Q: Which surface of the target, a DUF4355 domain-containing protein from Bacillota, does this 92-residue minibinder cover?

Target: MNAEQKAEYQRKQTEEKLAKREAEVTRRELMAEAKVQLADKGLPVGLAAVLDYTGADECKTSIETVSKAFAEAVECAVNERMKGNPPKAGSPTGKKDPFLEGLGV

Starting binder: SPPPTKEEQARRVEALGRYTPQTIRIIDAAQGDEKALLEGSSALLEQIRRENNTEVGLTAKRAYADLMPGDPSARRVAEIMEEEQREYEAAQ

In silico complex, binder last:
């Protein structure tokens, strides 16, 4: 490897290190923004742990898909609970399910 | 072809959908009983670990607890699993 090839190799290594650092900063910024967007939608900000932070578009899409999957899974499971919970058995258990009201956001 | 972030995200989304109803079933079955919450939580955490979905599984528990702040059993399930996972990792 001559001196010119060595300098080119070192330049590439520096560029890779910088690119990794920039990706880390981008990921932190996107996560902070995602938590705000989740909160604005009335959704738990803990869902940020499973989002895609490789880019802004990917993050926006993953907020929508994760939020939809979570809300649908909770709604489905609540419907199963209501089948096993007889609301007219003379118990004042409340007419509305507080969970369904929370999903109304 | 490059490793698809899209496929990884799809797997995470599927797992989130799978574990959230199981959390609700544990809470409903336990009826506030601490021993039942412990047993159900430990069994589900073992399943999550077997499926290599620890991060998503714990996230599902925390997210449900945050959605239902008036349900102390939801928070208790999340606490149990987090503590047991910390102990498991310390023992590795």
């Amino acid at each position: 490897m001559n001196a010119e090839q060595k300098a080119e190799y070192q330049r590439k290594q520096t560029e890779e290190k910088l690119a990794k650092r920039e990706a880390e900063v981008t990921r932190r910024e996107l996560m902070a923004e995602a938590k705000v967007q989740l909160a604005d939608k009335g959704l738990p900000v803990g869902l940020a742990a499973v989002l895609d932070y490789t880019g802004a578009d990917e993050c926006k899409t993953s907020i929508e898909t994760v939020s939809k999957a979570f809300a649908e899974a909770v709604e489905c499971a609540v419907n199963e609970r209501m089948k096993g919970n007889p609301p007219k058995a003379g118990s004042p258990t409340g007419k509305k399910d507080p969970f369904l009201e929370g999903l109304g956001v | 072809s490059p490793p698809p972030t899209k496929e990884e995200q799809a797997r995470r989304v599927e797992a989130l959908g799978r574990y959230t109803p199981q959390t609700i079933r544990i809470i409903d079955a336990a009826q506030g009983d601490e021993k039942a919450l412990l047993e159900g939580s430990s069994a589900l955490l073992e399943q999550i670990r077997r499926e290599n979905n620890t991060e998503v599984g714990l996230t599902a528990k925390r997210a449900y607890a945050d959605l239902m702040p008036g349900d102390p059993s939801a928070r208790r399930v999340a606490e149990i699993m987090e503590e047991e996972q910390r102990e498991y990792e310390a023992a590795q």

A: It covers a largely hydrophobic, helical surface. Binder helices 1 and 3 lie across the target's P44, L47, V50, F70, A73 and V74, and binder D28 forms a salt bridge with target R81. Nothing here is measured: all structures and effects on binding are computed predictions.

Q: Each design builds on the incumbent, the best so far. Does A60S with D66N make the starting binder weaker?

A: Yes, far weaker in the prediction, so the incumbent stays. In binder helix 3, A60 grazes target F70 and D66 rests against target P44. The mutant cannot be placed reliably on the target, leaving it unclear whether the added hydroxyl, the lost charge or both are responsible.

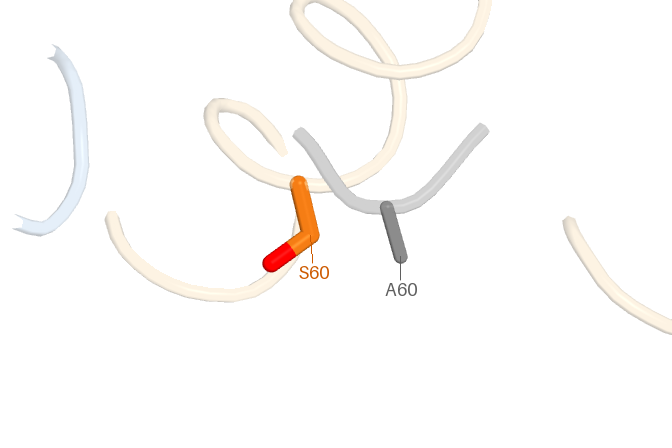
A60S is overlaid on the earlier pose, old side chain gray and new orange, with no target residue (blue in these close-ups) near enough to draw. The close-ups each come from a single predicted structure, whose polar contacts are dashed; the description keeps to bonds found in a majority of the models.

Q: Is the E46A design a weaker or stronger partner?

A: Stronger, by prediction, and it becomes the incumbent. This position in binder helix 2 has no lasting target contact with either side chain, so contacts do not explain the gain. Alanine favors helices and may help the binder's own fold.

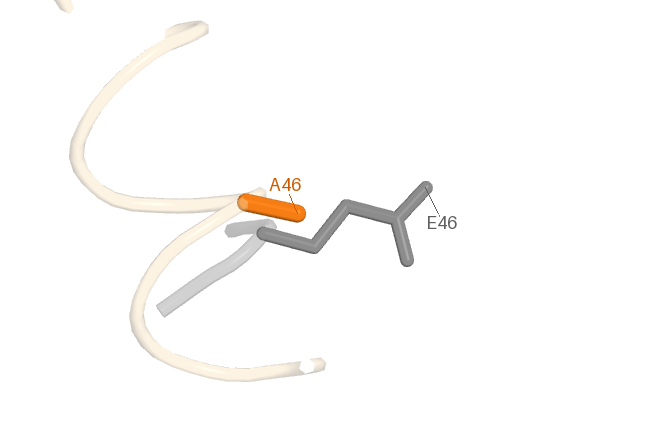
E46A is shown with no target residue close enough to draw.

Q: True or false: adding P4M and A63R changes binding very little.

A: False; predicted binding deteriorates sharply, and both are dropped. Binder P4, in a loop, touches target D52, while A63 in helix 3 nestles among target P44, L47 and F70. The mutant has no dependable placement. A long, charged arginine plausibly fits that hydrophobic patch poorly, though P4M may contribute.

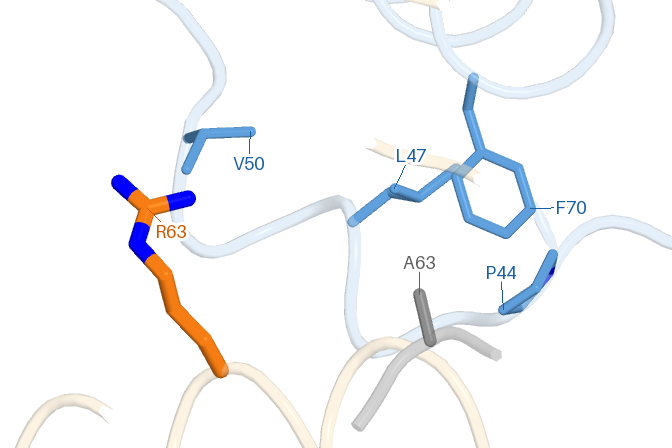
A63R is overlaid on the earlier pose beside target P44, L47, V50 and F70.

Q: Can you tell me whether T23I with E84L weakens the binder?

A: It is predicted to be far stronger, in fact, and both carry forward. Neither binder position, 23 in helix 1 or 84 in helix 4, steadily touches the target before or after. Elsewhere, binder L67 trades target F99 for P44, and binder V56 leaves target V50. These shifts hardly explain so large a gain; the more hydrophobic side chains may stabilize the binder itself.

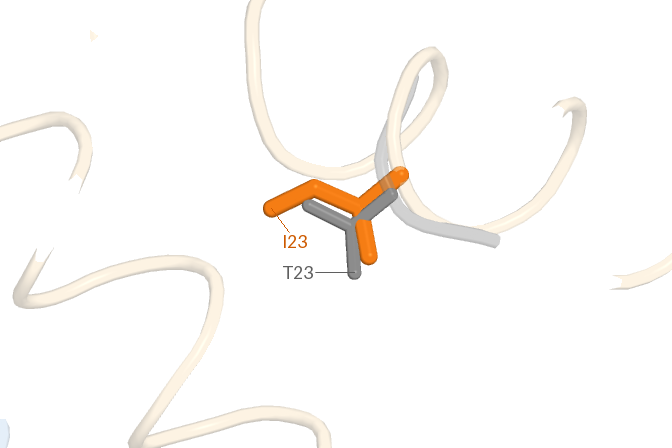
T23I appears with no target residue in drawing range.

Q: Does Q31R make a weaker or stronger partner?

A: Neither, by prediction, so the incumbent stands. The glutamine, in a binder loop, has no regular target contact. Arginine brings its positive charge near target R81, apparently at little cost.

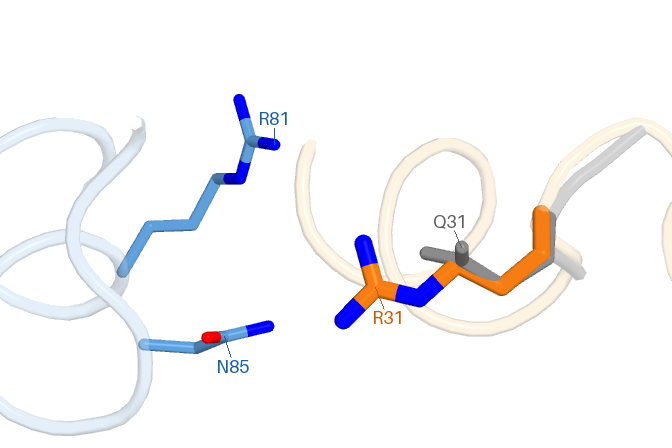
Q31R is shown with target R81 and N85.

Q: True or false: R12K with A36K makes little difference.

A: False; modelled binding deteriorates, and neither is kept. R12, in binder helix 1, hydrogen-bonds to the backbone of target A49 and V50 and lies against V50, whereas lysine only brushes V50. Binder P3 and P4 also lose target T54 and D52. Position 36 in binder helix 2 stays off the interface. Lysine may be unable to replace arginine's branched hydrogen-bond donor group, but the mutations are not separated.

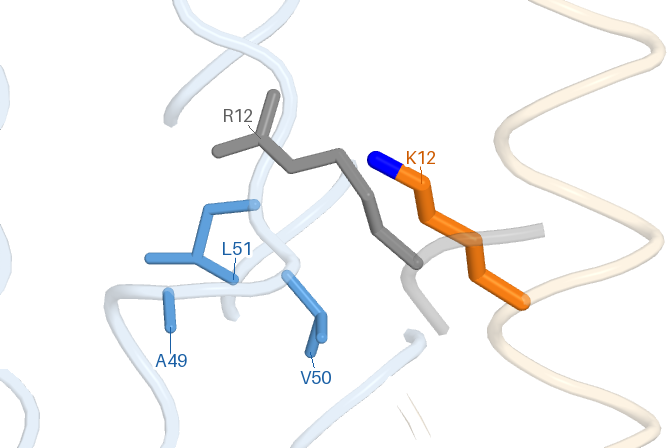
R12K is shown with target A49, V50 and L51.

Q: I wonder whether P21F with S41A gives a weaker binder.

A: A stronger one, the prediction says, and this is the new incumbent. In binder helix 1, P21 touches target A73, while phenylalanine reaches target C76, A77 and E80. Position 41 in binder helix 2 has no steady contact either way. Binder V13 picks up target V66 and binder V56 regains target V50, while binder L16 and D66 lose target F70 and P44, respectively. A larger nonpolar surface and the removal of a helical proline could both help, as could S41A within the fold.

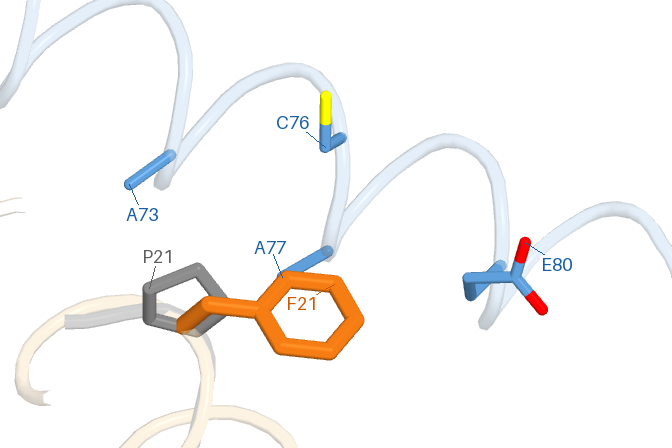
P21F is shown with target A73, C76, A77 and E80, the old binder overlaid on the new pose.

Q: Is the A63E design weaker or stronger?

A: Weaker, as computed, so alanine stays. Glutamate in binder helix 3 keeps the contacts with target P44, L47 and F70, and adds contact with target G46, including a backbone hydrogen bond. However, binder A43 loses target L103 and binder L67 loses target V74. The cost of putting a larger, charged group in a hydrophobic patch probably outweighs the new bond, which also fits the design containing A63R.

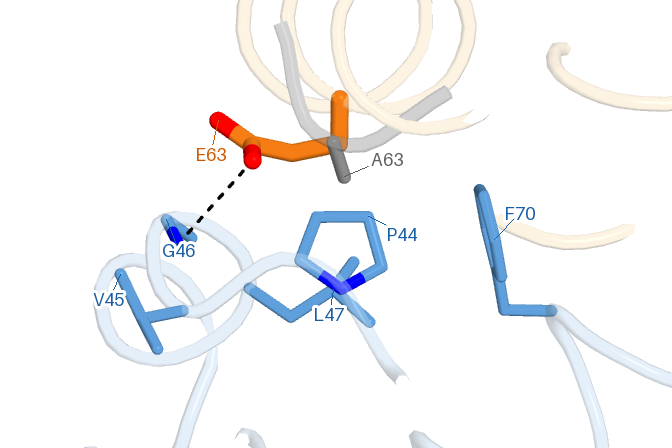
A63E is shown among target P44, V45, G46, L47 and F70.

Q: True or false: Q31R together with E83R changes binding very little.

A: True in the prediction, and the incumbent remains. Binder loop position 31 swaps a glancing contact with target K88 for one with N85, and position 83 in helix 4 stays clear of the target. Binder R25 and A29 gain target F99 and L100, without evident benefit.

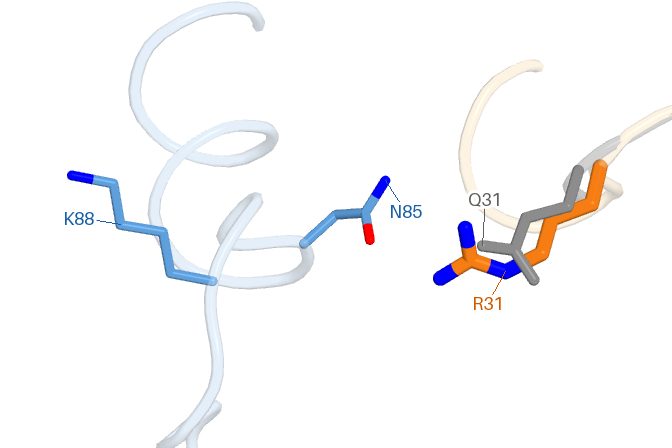
Q31R is shown with target N85 and K88.

Q: Might N52G make the binder weaker?

A: Not weaker, just equivalent by prediction, and it is not adopted. Neither asparagine nor glycine holds a target contact from this binder loop, which seems to tolerate the extra flexibility.

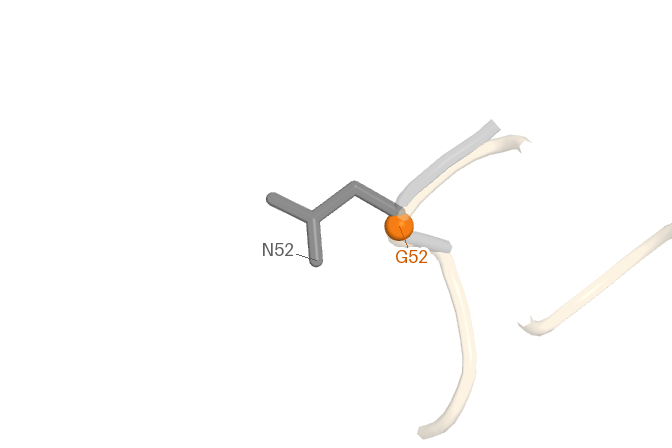
N52G has no target residue near enough to be shown.

Q: Do R12I and V13I make a weaker or stronger partner?

A: Much weaker, according to the prediction, so both are discarded. In binder helix 1, I12 still touches target V50 but cannot make arginine's hydrogen bond to the target A49 backbone. I13 meets target T65 and V66, as valine does. Binder F21 also loses target E80, and binder V56 loses target V50. Both designs that replace R12 lose its backbone bonding and fare worse, suggesting that it matters, although each carries a second mutation.

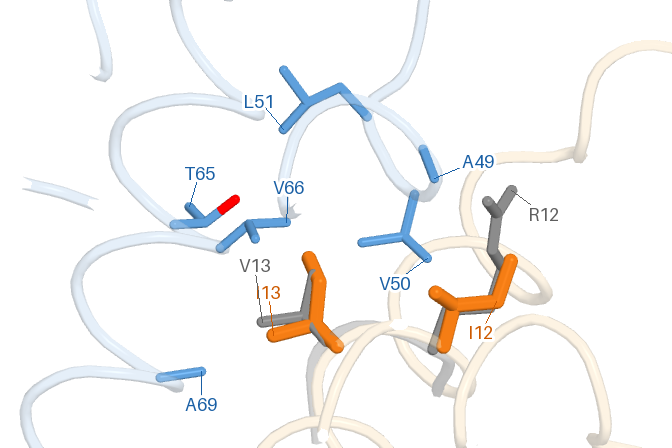
R12I and V13I are shown with target A49, V50, L51, T65, V66 and A69.

Q: True or false: T20N with I26S leaves binding much as it is.

A: False; expected binding falls steeply, and the incumbent holds. In binder helix 1, T20 sits against target F70 and A73, and I26 skims target L100 and L103. No trustworthy arrangement emerges for the mutant. Both mutations increase polarity, so they may remove hydrophobic packing at the interface or inside the binder.

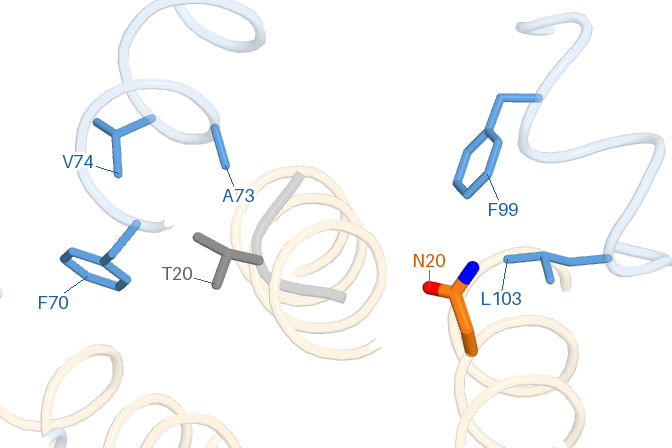
T20N is overlaid on the earlier pose with target F70, A73, V74, F99 and L103.

Q: Would F21L with Q31R weaken the binder?

A: No, it is predicted to be about equal, and neither is retained. Leucine in binder helix 1 keeps target C76 and A77 but not E80, suggesting that an aromatic ring is not essential. Binder loop position 31 loses its faint touch on target K88. Binder R25 switches from packing against target E80 to a salt bridge with it, while binder D28 and A43 lose their packing against target R81 and L103.

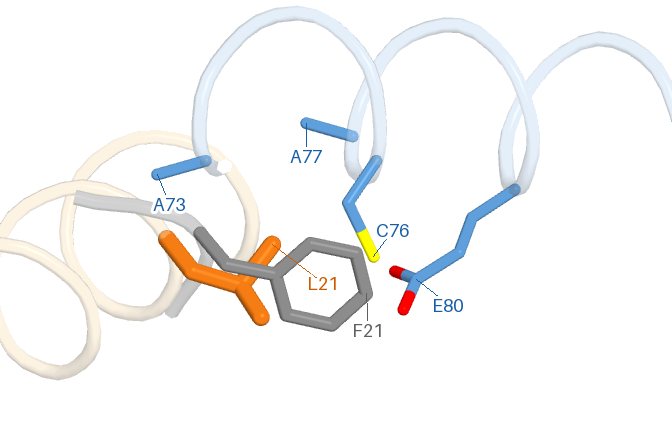
F21L is shown with target A73, C76, A77 and E80.

Q: Is I27V a weaker or stronger partner?

A: Neither, as modelled, so isoleucine stays. Both side chains lack a stable target contact from binder helix 1. Binder A43 and Y64 lose target L103 and V74, with no clear penalty.

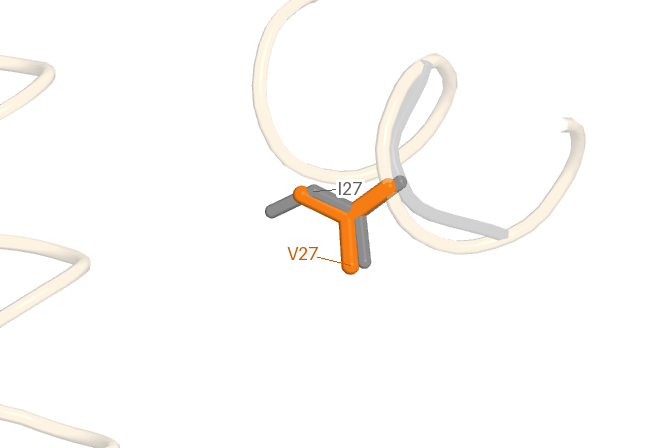
I27V is shown with the old binder overlaid on the new pose and no target residue close enough to draw.

Q: True or false: G17A with L67F has little effect.

A: True for predicted binding, and the incumbent is unchanged. In binder helix 1, G17 only grazes target A69 and A73, while alanine settles against A69. In binder helix 3, F67 meets the same target P44, F70 and V74 as leucine. Binder V13, A43 and T59 lose target T65, L103 and L47, respectively, so gains and losses may cancel.

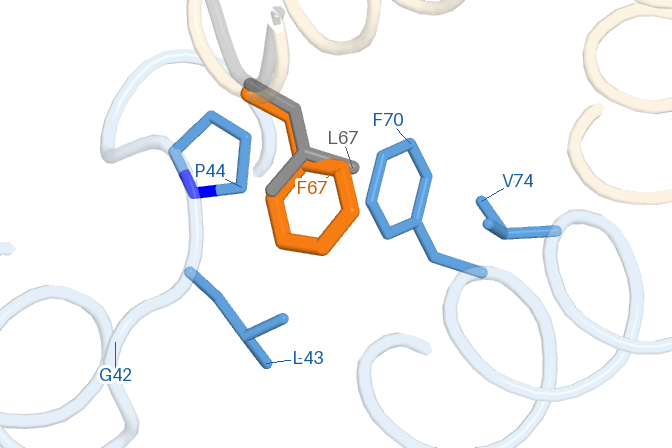
L67F is shown with target G42, L43, P44, F70 and V74.

Q: Could you say whether M68E makes a weaker binder?

A: It is computed to be equivalent, and methionine is kept. This binder loop residue touches target F99 in the starting design, but has no persistent contact in the incumbent or the mutant, which may be why a charge is tolerated. Binder L44 gains a contact with target L103.

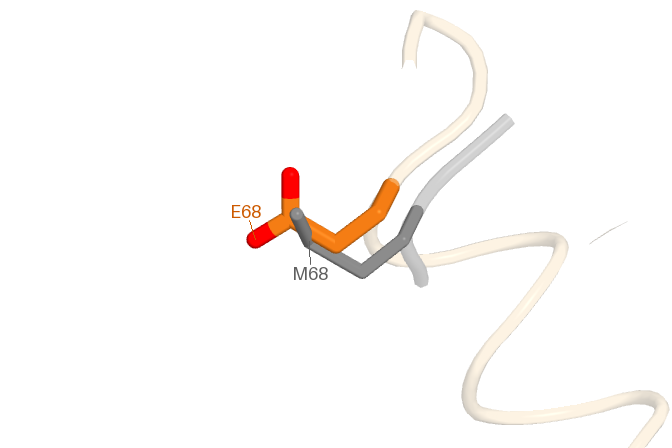
M68E appears without any target residue in drawing range.

Q: On the present incumbent, is Q31R alone weaker or stronger?

A: Neither, the prediction suggests, so it is left out. From the binder loop, glutamine lightly touches target K88, and arginine brushes both N85 and K88. Binder R25 gains target A77 and F99, while binder A43 loses target L103. As in the other Q31R designs, the position seems too peripheral to matter much.

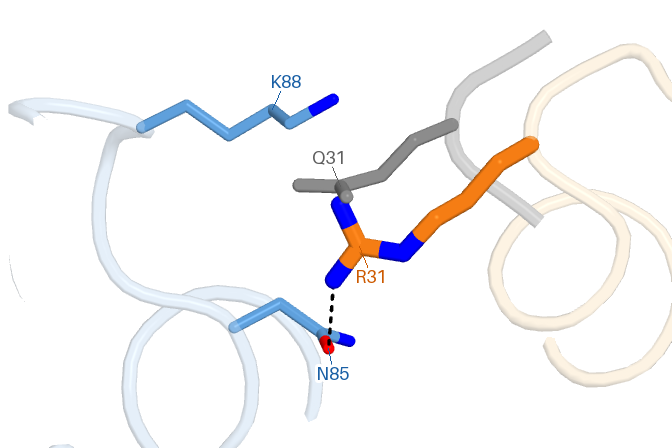
Q31R is shown beside target N85 and K88.

Q: Which design is best overall?

A: The one carrying P21F, T23I, S41A, E46A and E84L, which is predicted to bind far better than the start and has a confidently modelled interface.

Its sequence is: SPPPTKEEQARRVEALGRYTFQIIRIIDAAQGDEKALLEGASALLAQIRRENNTEVGLTAKRAYADLMPGDPSARRVAEIMEELQREYEAAQ

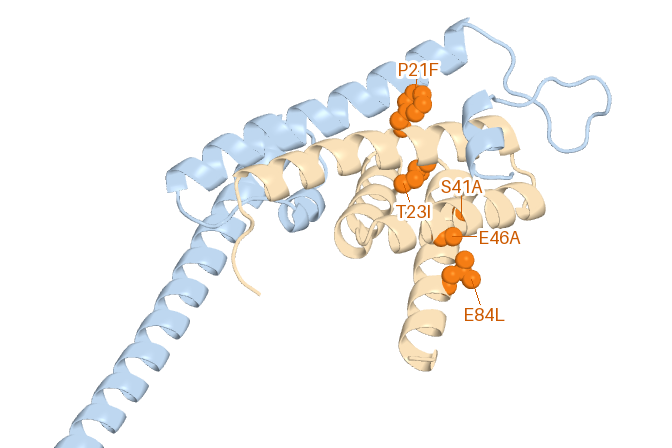
The whole final complex has the target in pale blue and the binder in pale orange, with side chains that differ from the start as orange spheres.

Q: What does this target want from a binder?

A: The predictions favor largely nonpolar packing from binder helices 1 and 3: L16 on target L47, T20 on target F70 and A73, I24 on target V74 and A77, and leucine or phenylalanine at 67 on target P44, F70 and V74. They favor a small alanine at binder 63 and a sizeable hydrophobic residue at 21, against target C76 and A77. Around these, binder Q9 and R12 hydrogen-bond to the target backbone, and binder R25 and D28 pair with target D97 and R81.

They also reward some alanine or hydrophobic replacements away from the interface, perhaps through a steadier fold, while the loop mutations at binder 31, 52 and 68 offer little. They argue against a large, charged residue at binder 63 and, less certainly because those mutations come in pairs, against replacing R12, making T20 and I26 more polar, or combining A60S with D66N.